The target is a DUF1330 domain-containing protein from Pseudomonadota: MEKQTFMVVEATPNPENMEDLKTYGSQSYAILEKHGGVRVANYNVESVLGSGLDSGEKPALIGVFSFPSPEAIQNLLFNDPDYQKLVPFRDKGFKSIRFFVCSE

The starting design is an 86-residue minibinder: SREDLIARVFSFFDDLEGLRSLVRDLDEEGNFDALEIAIRAVLAGDPDEAYIDVFRSVLPPNDEGARRFERALERARERARRARAA

The two are predicted to dock like this:
Amino acid sequence: MEKQTFMVVEATPNPENMEDLKTYGSQSYAILEKHGGVRVANYNVESVLGSGLDSGEKPALIGVFSFPSPEAIQNLLFNDPDYQKLVPFRDKGFKSIRFFVCSE
Amino acid sequence: SREDLIARVFSFFDDLEGLRSLVRDLDEEGNFDALEIAIRAVLAGDPDEAYIDVFRSVLPPNDEGARRFERALERARERARRARAA
Repeated sequence: MEKQTFMVVEATPNPENMEDLKTYGSQSYAILEKHGGVRVANYNVESVLGSGLDSGEKPALIGVFSFPSPEAIQNLLFNDPDYQKLVPFRDKGFKSIRFFVCSE
Repeated sequence: SREDLIARVFSFFDDLEGLRSLVRDLDEEGNFDALEIAIRAVLAGDPDEAYIDVFRSVLPPNDEGARRFERALERARERARRARAA
């Protein structure tokens, strides 16, 4: 049985840079698909519960994407020139964004 | 919050049917502050006809949401014209 690879995304938009956010959001998913990425879930975060040193920070969204392999995620994020053109828009359009490489 | 709502809009930039449902829900709820945020996010930069069609297809003519959308669209088109002229 093959283990399934996932990219879990935590992100918070920057309301002051909606044009950059739109550029990224309207173009990035087609590139994700080129690398075999499929959106499997998307959650709007209501609150963060728990205890610890940093339990209070809340991302605005959590996205879950399946990918064929961790290497496919690396190739998307770092080795695709079309994606790299979008990185400045991503970095301006989000206050924060994190990509978790996960497995089942 | 504004960030939360913009995140919902972001999730639908590649999903026009999802965007239609969001816009319809916000208008039916009378949540015009949230609707304005969605309109501004969608109309950022040059207005795209596919997104314009979303708002026009779900917002009833002459309701408050439709009036807000059409005013925002005119402002976005004027902004785009001025940017090209510069």

The site spans a helical stretch of the target, from M18 to Y29, and nearby strands and loops that include P13, R39, N42, N44, K58, L61 and K95. The binder's first helix lies across this surface, while its third helix and the following loop meet the target's M18, E19 and K22.

All structures and binding effects here come from computation, with nothing measured in the lab. Each candidate is built from, and compared with, the best design so far, called the parent. Substitutions always refer to the binder.

What does G45N do to a binder loop glycine that only grazes the target's E19?

Prediction: The candidate comes out far behind, and the model cannot place it reliably. So light a contact hardly explains this, but glycine allows backbone angles that other residues find harder, and the loop may need them.

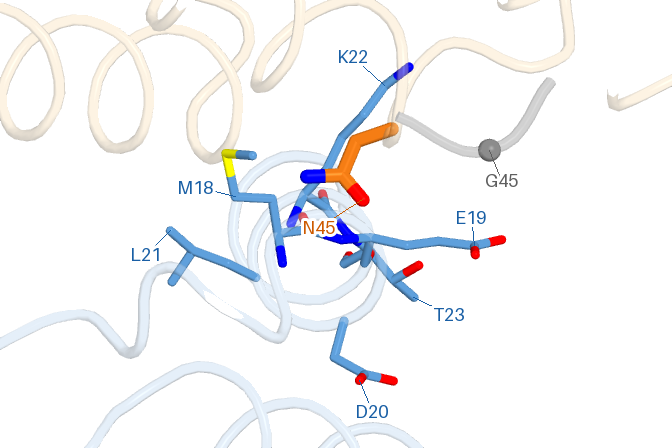
G45N, overlaid on the parent's pose near the target's E19 and K22, with the old side chain gray, the new one orange and target residues blue. In every panel, a dashed line is a polar contact in that particular model; the text counts only contacts that most of the models share.

What about D4L+L43S? The binder's D4, in helix 1, forms a salt bridge with the target's K58, and its L43, in helix 3, brushes the target's K22.

Prediction: The pair underperforms badly in silico, with no dependable binding mode. One substitution removes a charge pair and the other a hydrophobic side chain, and this candidate cannot separate their effects.

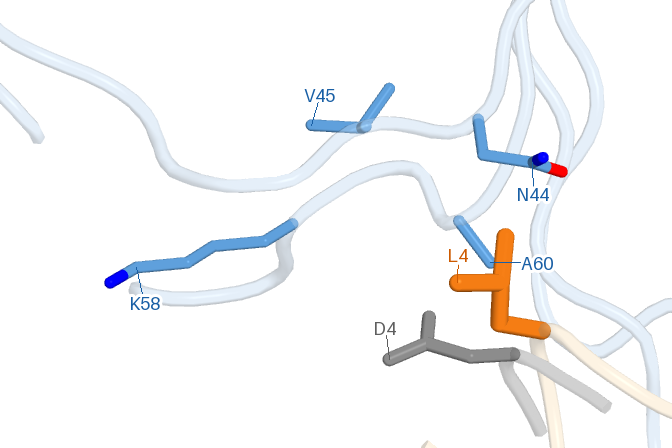
D4L beside the target's N44, V45, K58 and A60.

How does S11N+D14Q fare? The binder's S11, in helix 1, hydrogen-bonds to the target's N42 and, through its backbone, to R39. The binder's loop residue D14 rests against the target's Y29 and pairs with R39.

Prediction: The candidate is about level with the parent, which stays. N11 keeps both hydrogen bonds and fits against the target's N42. Q14 loses the salt bridge but still touches the target's Y29 and bonds to the backbone of S26, possibly an even trade.

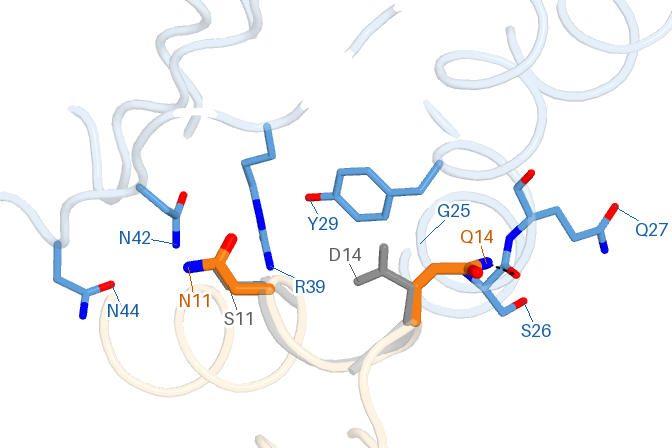
S11N and D14Q among the target's S26, Y29, R39 and N42.

What happens with D4L alone, replacing the aspartate that pairs with the target's K58?

Prediction: The effect is strongly negative, and the pose is again uncertain. Leucine cannot balance the lysine's charge, so the lost salt bridge is the likely cause. D4L could account for the earlier D4L+L43S result by itself, which leaves the effect of L43S unknown.

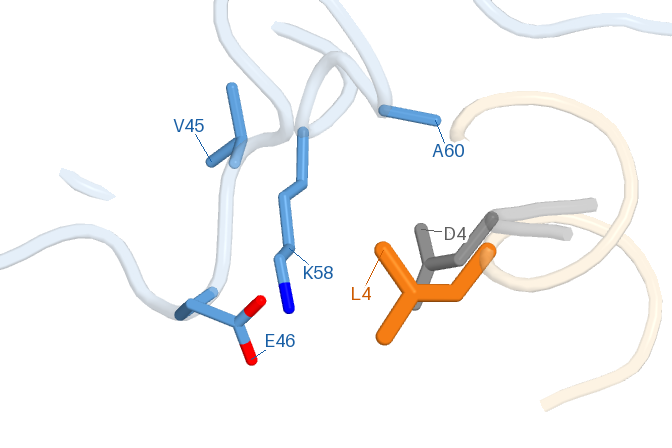
D4L near the target's V45, E46, K58 and A60.

How does A7I change things, where the helix 1 alanine sits against the target's P13, A60 and L61?

Prediction: It is expected to hurt a great deal, and no convincing complex emerges. Alanine probably fills the available room already, so a branched side chain would push the helix away.

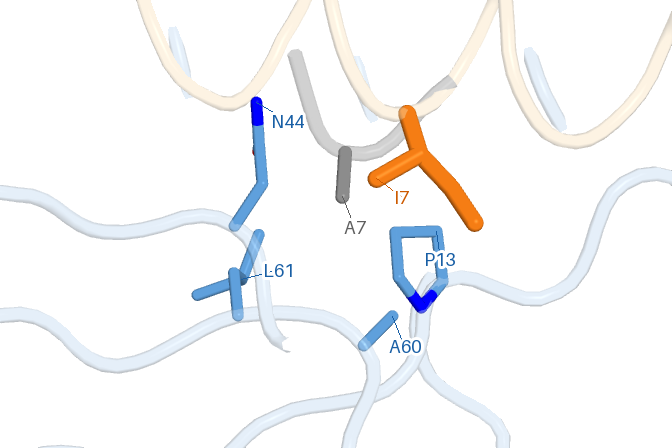
A7I facing the target's P13, A60 and L61.

What comes of E3Q+A7W+A41W? Besides that same alanine, it changes the binder's E3, which lies against the target's T12 and P15 and forms a salt bridge with K95, and the binder's A41, which skims the target's M18 and K22 from helix 3.

Prediction: This candidate falls far behind, without a trustworthy pose. Tryptophan at position 7 fits the crowding explanation, but the lost charge or the other tryptophan could also be responsible.

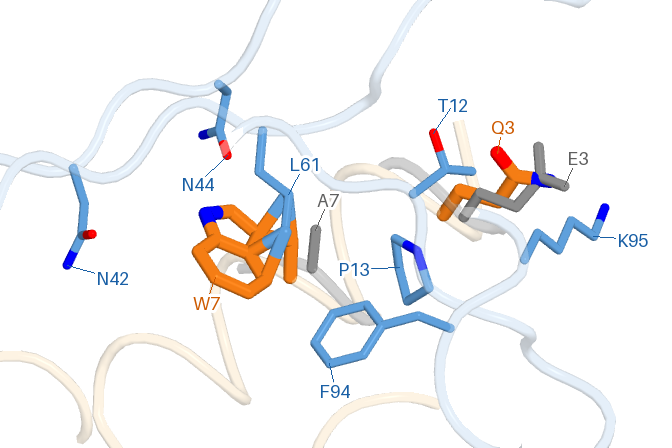
A7W and E3Q near the target's T12, P13, L61 and K95.

Does R8L+A44Q make a difference? The binder's R8 leans from helix 1 onto the target's N44. The binder's loop residue A44 touches the target's M18 and E19 and makes a backbone hydrogen bond to K22.

Prediction: The pair is expected to hurt substantially, and its placement is unresolved. Glutamine may crowd the loop, or leucine may be a poor neighbor for the target's asparagine. Neither is tested alone.

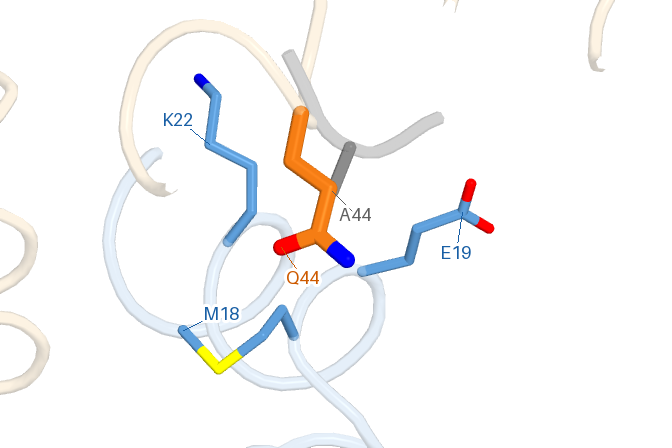
A44Q beside the target's M18, E19 and K22.

What is the effect of L5I+D14Q? The binder's L5, in helix 1, has no lasting contact with the target, while its D14 meets the target's Y29 and R39.

Prediction: There is essentially no change, and the parent is kept. I5 stays out of the interface, and Q14 keeps its contact with the target's Y29 while bonding to the backbone of G25. D14Q has now appeared in two neutral candidates, suggesting that its salt bridge is replaceable.

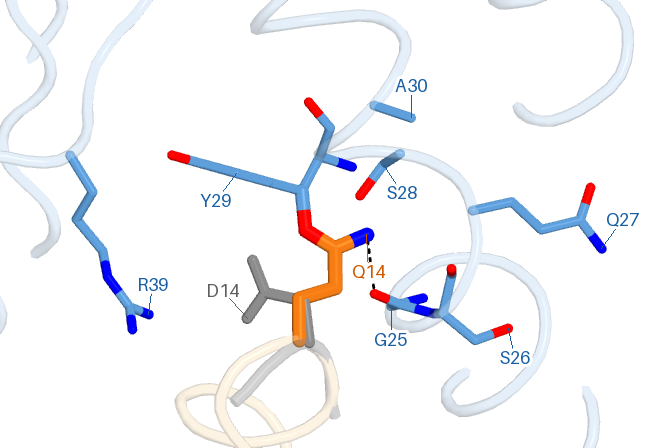
D14Q near the target's G25, S26, Y29 and R39.

What does F10W do to the helix 1 phenylalanine nestled among the target's L21, Y24, G25 and F94?

Prediction: It underperforms in silico, and the model is unsure where the binder sits. Tryptophan is aromatic too, but its larger ring system may not fit this largely hydrophobic pocket.

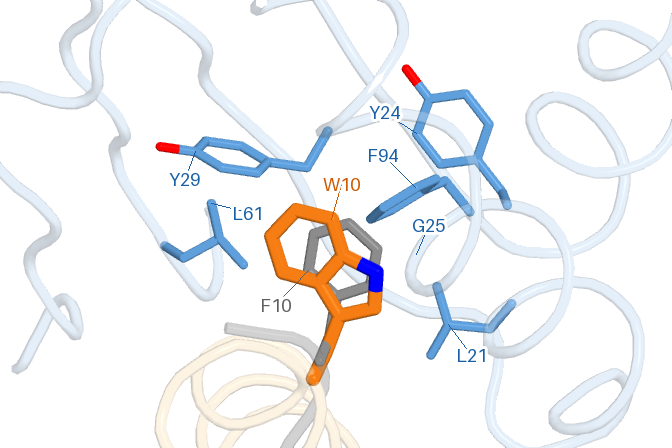
F10W among the target's L21, Y24, G25 and F94.

How does A41L fare, at the helix 3 alanine that just reaches the target's M18 and K22?

Prediction: It comes out ahead and becomes the parent. L41 settles against the target's M18, L21 and K22. Leucine seems to fill space that alanine leaves empty, covering a hydrophobic patch that probably includes the carbon stem of the lysine.

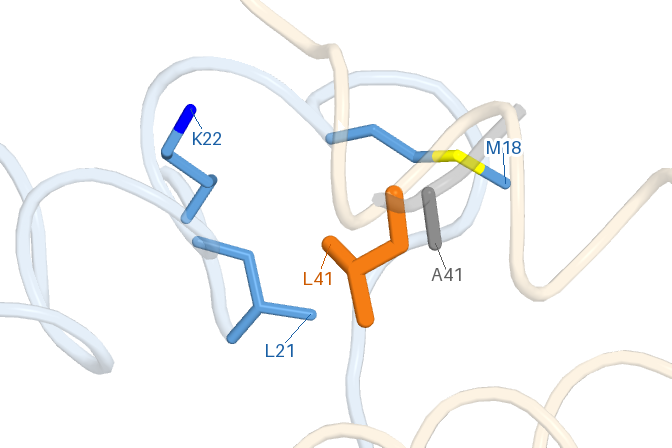
A41L against the target's M18, L21 and K22.

What about E3M+F13Y+D14K? The binder's E3 and D14 form salt bridges with the target's K95 and R39, respectively, and its loop residue F13 lies over the target's K22, G25 and Y29.

Prediction: The combined effect is sharply negative, with no reliable pose. Both salt bridges are ruled out, and a lysine at position 14 could repel the target's R39. Any of the three substitutions may contribute.

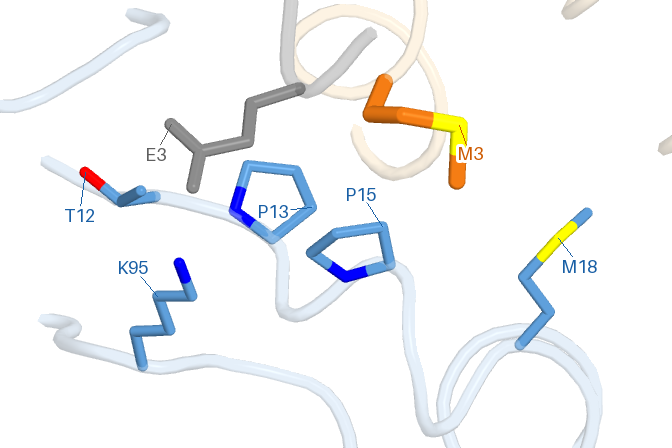
E3M near the target's T12, P13, P15 and K95.

What happens when G45Q puts glutamine in place of the loop glycine at the edge of the target's E19?

Prediction: The candidate finishes far behind. Q45 makes a hydrogen bond to the target's T23, but the binder's F10 loses the target's Y24 and Y29, and the binder's F13 also loses Y29. Together with G45N, this suggests that a side chain here disturbs the loop and shifts the wider interface.

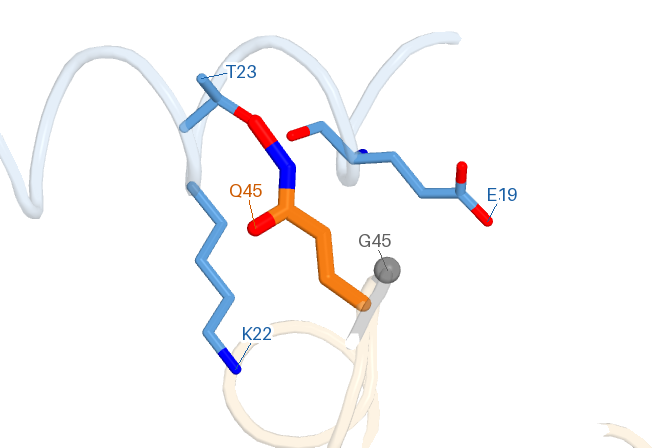
G45Q beside the target's E19, K22 and T23.

How does F13Y+R40Y compare? The binder's F13 covers the target's K22, G25 and Y29, and its R40, in helix 3, has only a glancing contact with the target's M18.

Prediction: The pair underperforms by a wide margin and finds no settled position. Both candidates carrying F13Y do poorly, so the added hydroxyl may be hard to accommodate, though it never appears alone.

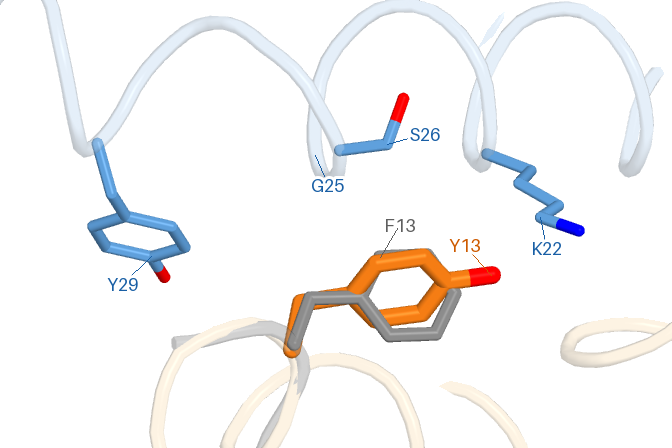
F13Y over the target's K22, G25, S26 and Y29.

Does L41I matter, swapping the leucine against the target's M18, L21 and K22 for its isomer?

Prediction: It is expected to hurt. I41 reaches only the target's M18, and the binder's F13 slips off the target's Y29. Isoleucine branches closer to the backbone, so shape seems to matter here as well as hydrophobicity.

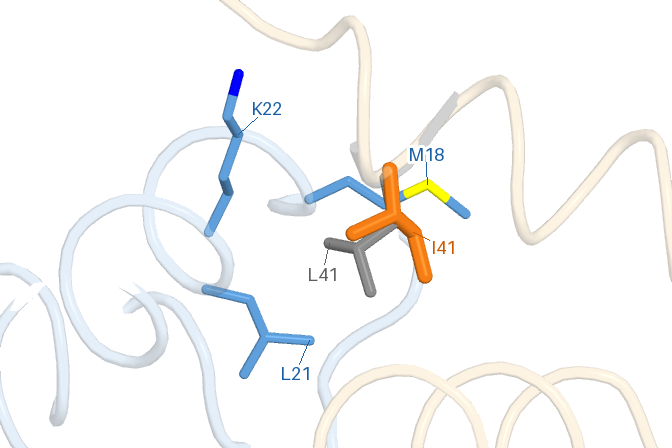
L41I next to the target's M18, L21 and K22.

What does F10Q+D48E do? In this parent, the binder's F10 contacts the target's L21, Y24, G25, Y29 and F94, while its loop residue D48 lightly touches the target's K22.

Prediction: The candidate trails far behind, and its binding mode is unclear. A polar glutamine in place of the aromatic ring is the more plausible cause, although D48E cannot be excluded.

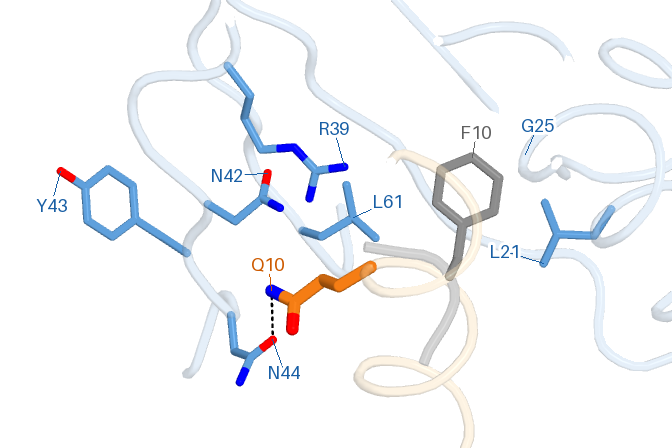
F10Q near the target's L21, G25, R39 and L61.

What about L43F, at the helix 3 leucine that brushes the target's K22?

Prediction: The effect is negative. F43 makes the same marginal contact, so the interface does not explain the decline. The ring might fit less well within the binder itself.

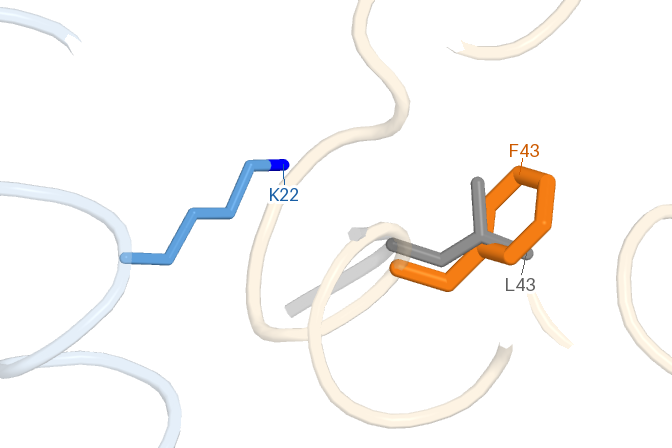
L43F near the target's K22.

How does S11Q+N31D+V42L fare? In this parent, the binder's S11 and V42 (helix 3) make backbone hydrogen bonds to the target's R39 and K22, respectively. Its loop residue N31 has no consistent target contact.

Prediction: The trio outperforms the parent in silico and is carried forward. Both backbone bonds remain, and D31 stays clear of the target. Q11 lies against the target's N42 and hydrogen-bonds to N44, while the binder's Y51 regains a contact with the target's K22. Glutamine's longer reach is an appealing explanation, but the credit belongs to the set.

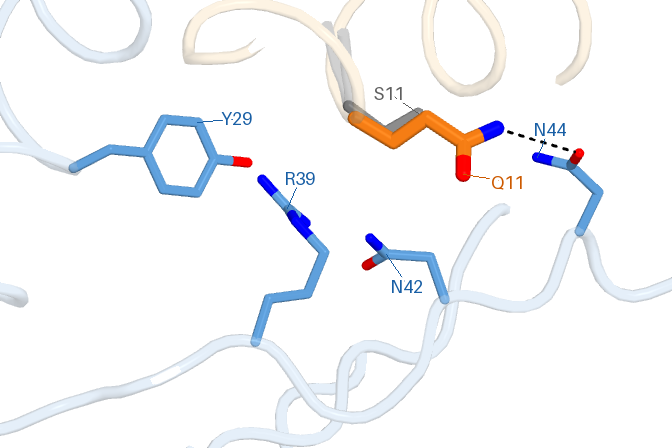
S11Q among the target's Y29, R39, N42 and N44.

What happens with E3R, at the helix 1 glutamate that touches the target's T12, P13 and P15 and pairs with K95?

Prediction: The effect is heavily negative, and the model settles on no clear pose. Reversing the charge probably turns attraction to the lysine into repulsion. The poor showing of the combinations containing E3Q and E3M is also consistent with a need for an acid here.

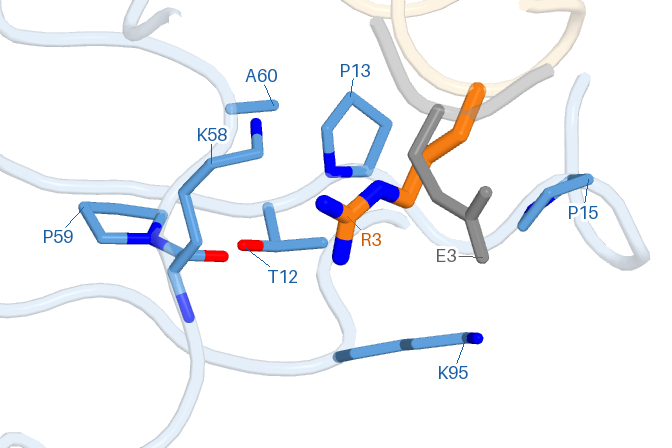
E3R, overlaid on the parent's pose near the target's T12, P13, P15 and K95.

What comes of F13M+D46E? The binder's F13 now spreads across the target's K22, G25, S26 and Y29, and its loop residue D46 makes a backbone hydrogen bond to the target's K22.

Prediction: The pair comes out ahead and becomes the parent. M13 touches just the target's K22 and G25, E46 keeps the backbone bond, and the binder's E3 loses contact with the target's P13. The contacts therefore do not explain the gain. Flexible methionine may fit more comfortably, but either substitution could be responsible.

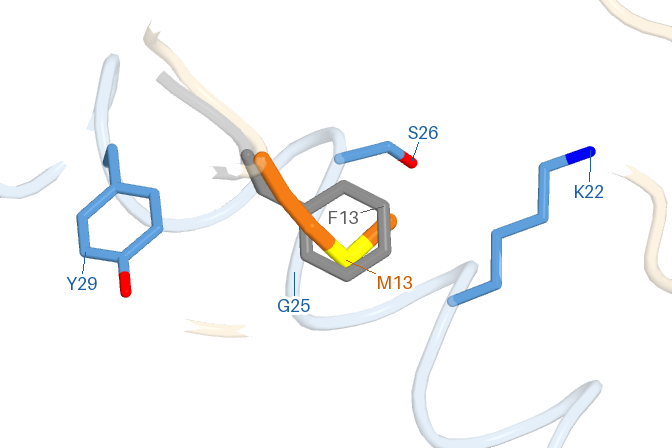
F13M beside the target's K22, G25, S26 and Y29.

That candidate is the best overall, carrying S11Q+F13M+N31D+A41L+V42L+D46E. It comes out far ahead of the starting design in the prediction, and its interface is modelled with confidence.

Its sequence is: SREDLIARVFQFMDDLEGLRSLVRDLDEEGDFDALEIAIRLLLAGEPDEAYIDVFRSVLPPNDEGARRFERALERARERARRARAA

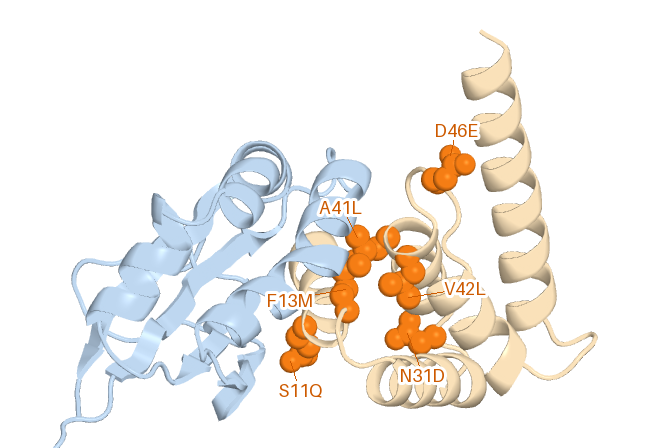
The final complex, with the target pale blue, the binder pale orange and the side chains that differ from the start as orange spheres.

For this target, the predictions favor a first helix with acidic residues at positions 3 and 4, facing the target's K95 and K58. They favor a small alanine at 7, against the target's P13, A60 and L61, and phenylalanine at 10, in the pocket around the target's L21, Y24 and F94. On helix 3, leucine at 41 suits the target's M18, L21 and K22, and it is the only gain traced to a single substitution.

The best design also holds the target's K22 with backbone hydrogen bonds from binder positions 42, 44 and 46, and keeps glycine at 45. Glutamine at 11, reaching the target's N42 and N44, and methionine at 13 are favored as parts of combinations. Position 14 appears to accept either aspartate or glutamine.

The predictions argue against a positive charge at binder position 3, losing the acid at 4, adding bulk at 7, 10 or 43, isoleucine at 41 and replacing the glycine at 45. Tyrosine at 13 is also suspect, on weaker evidence.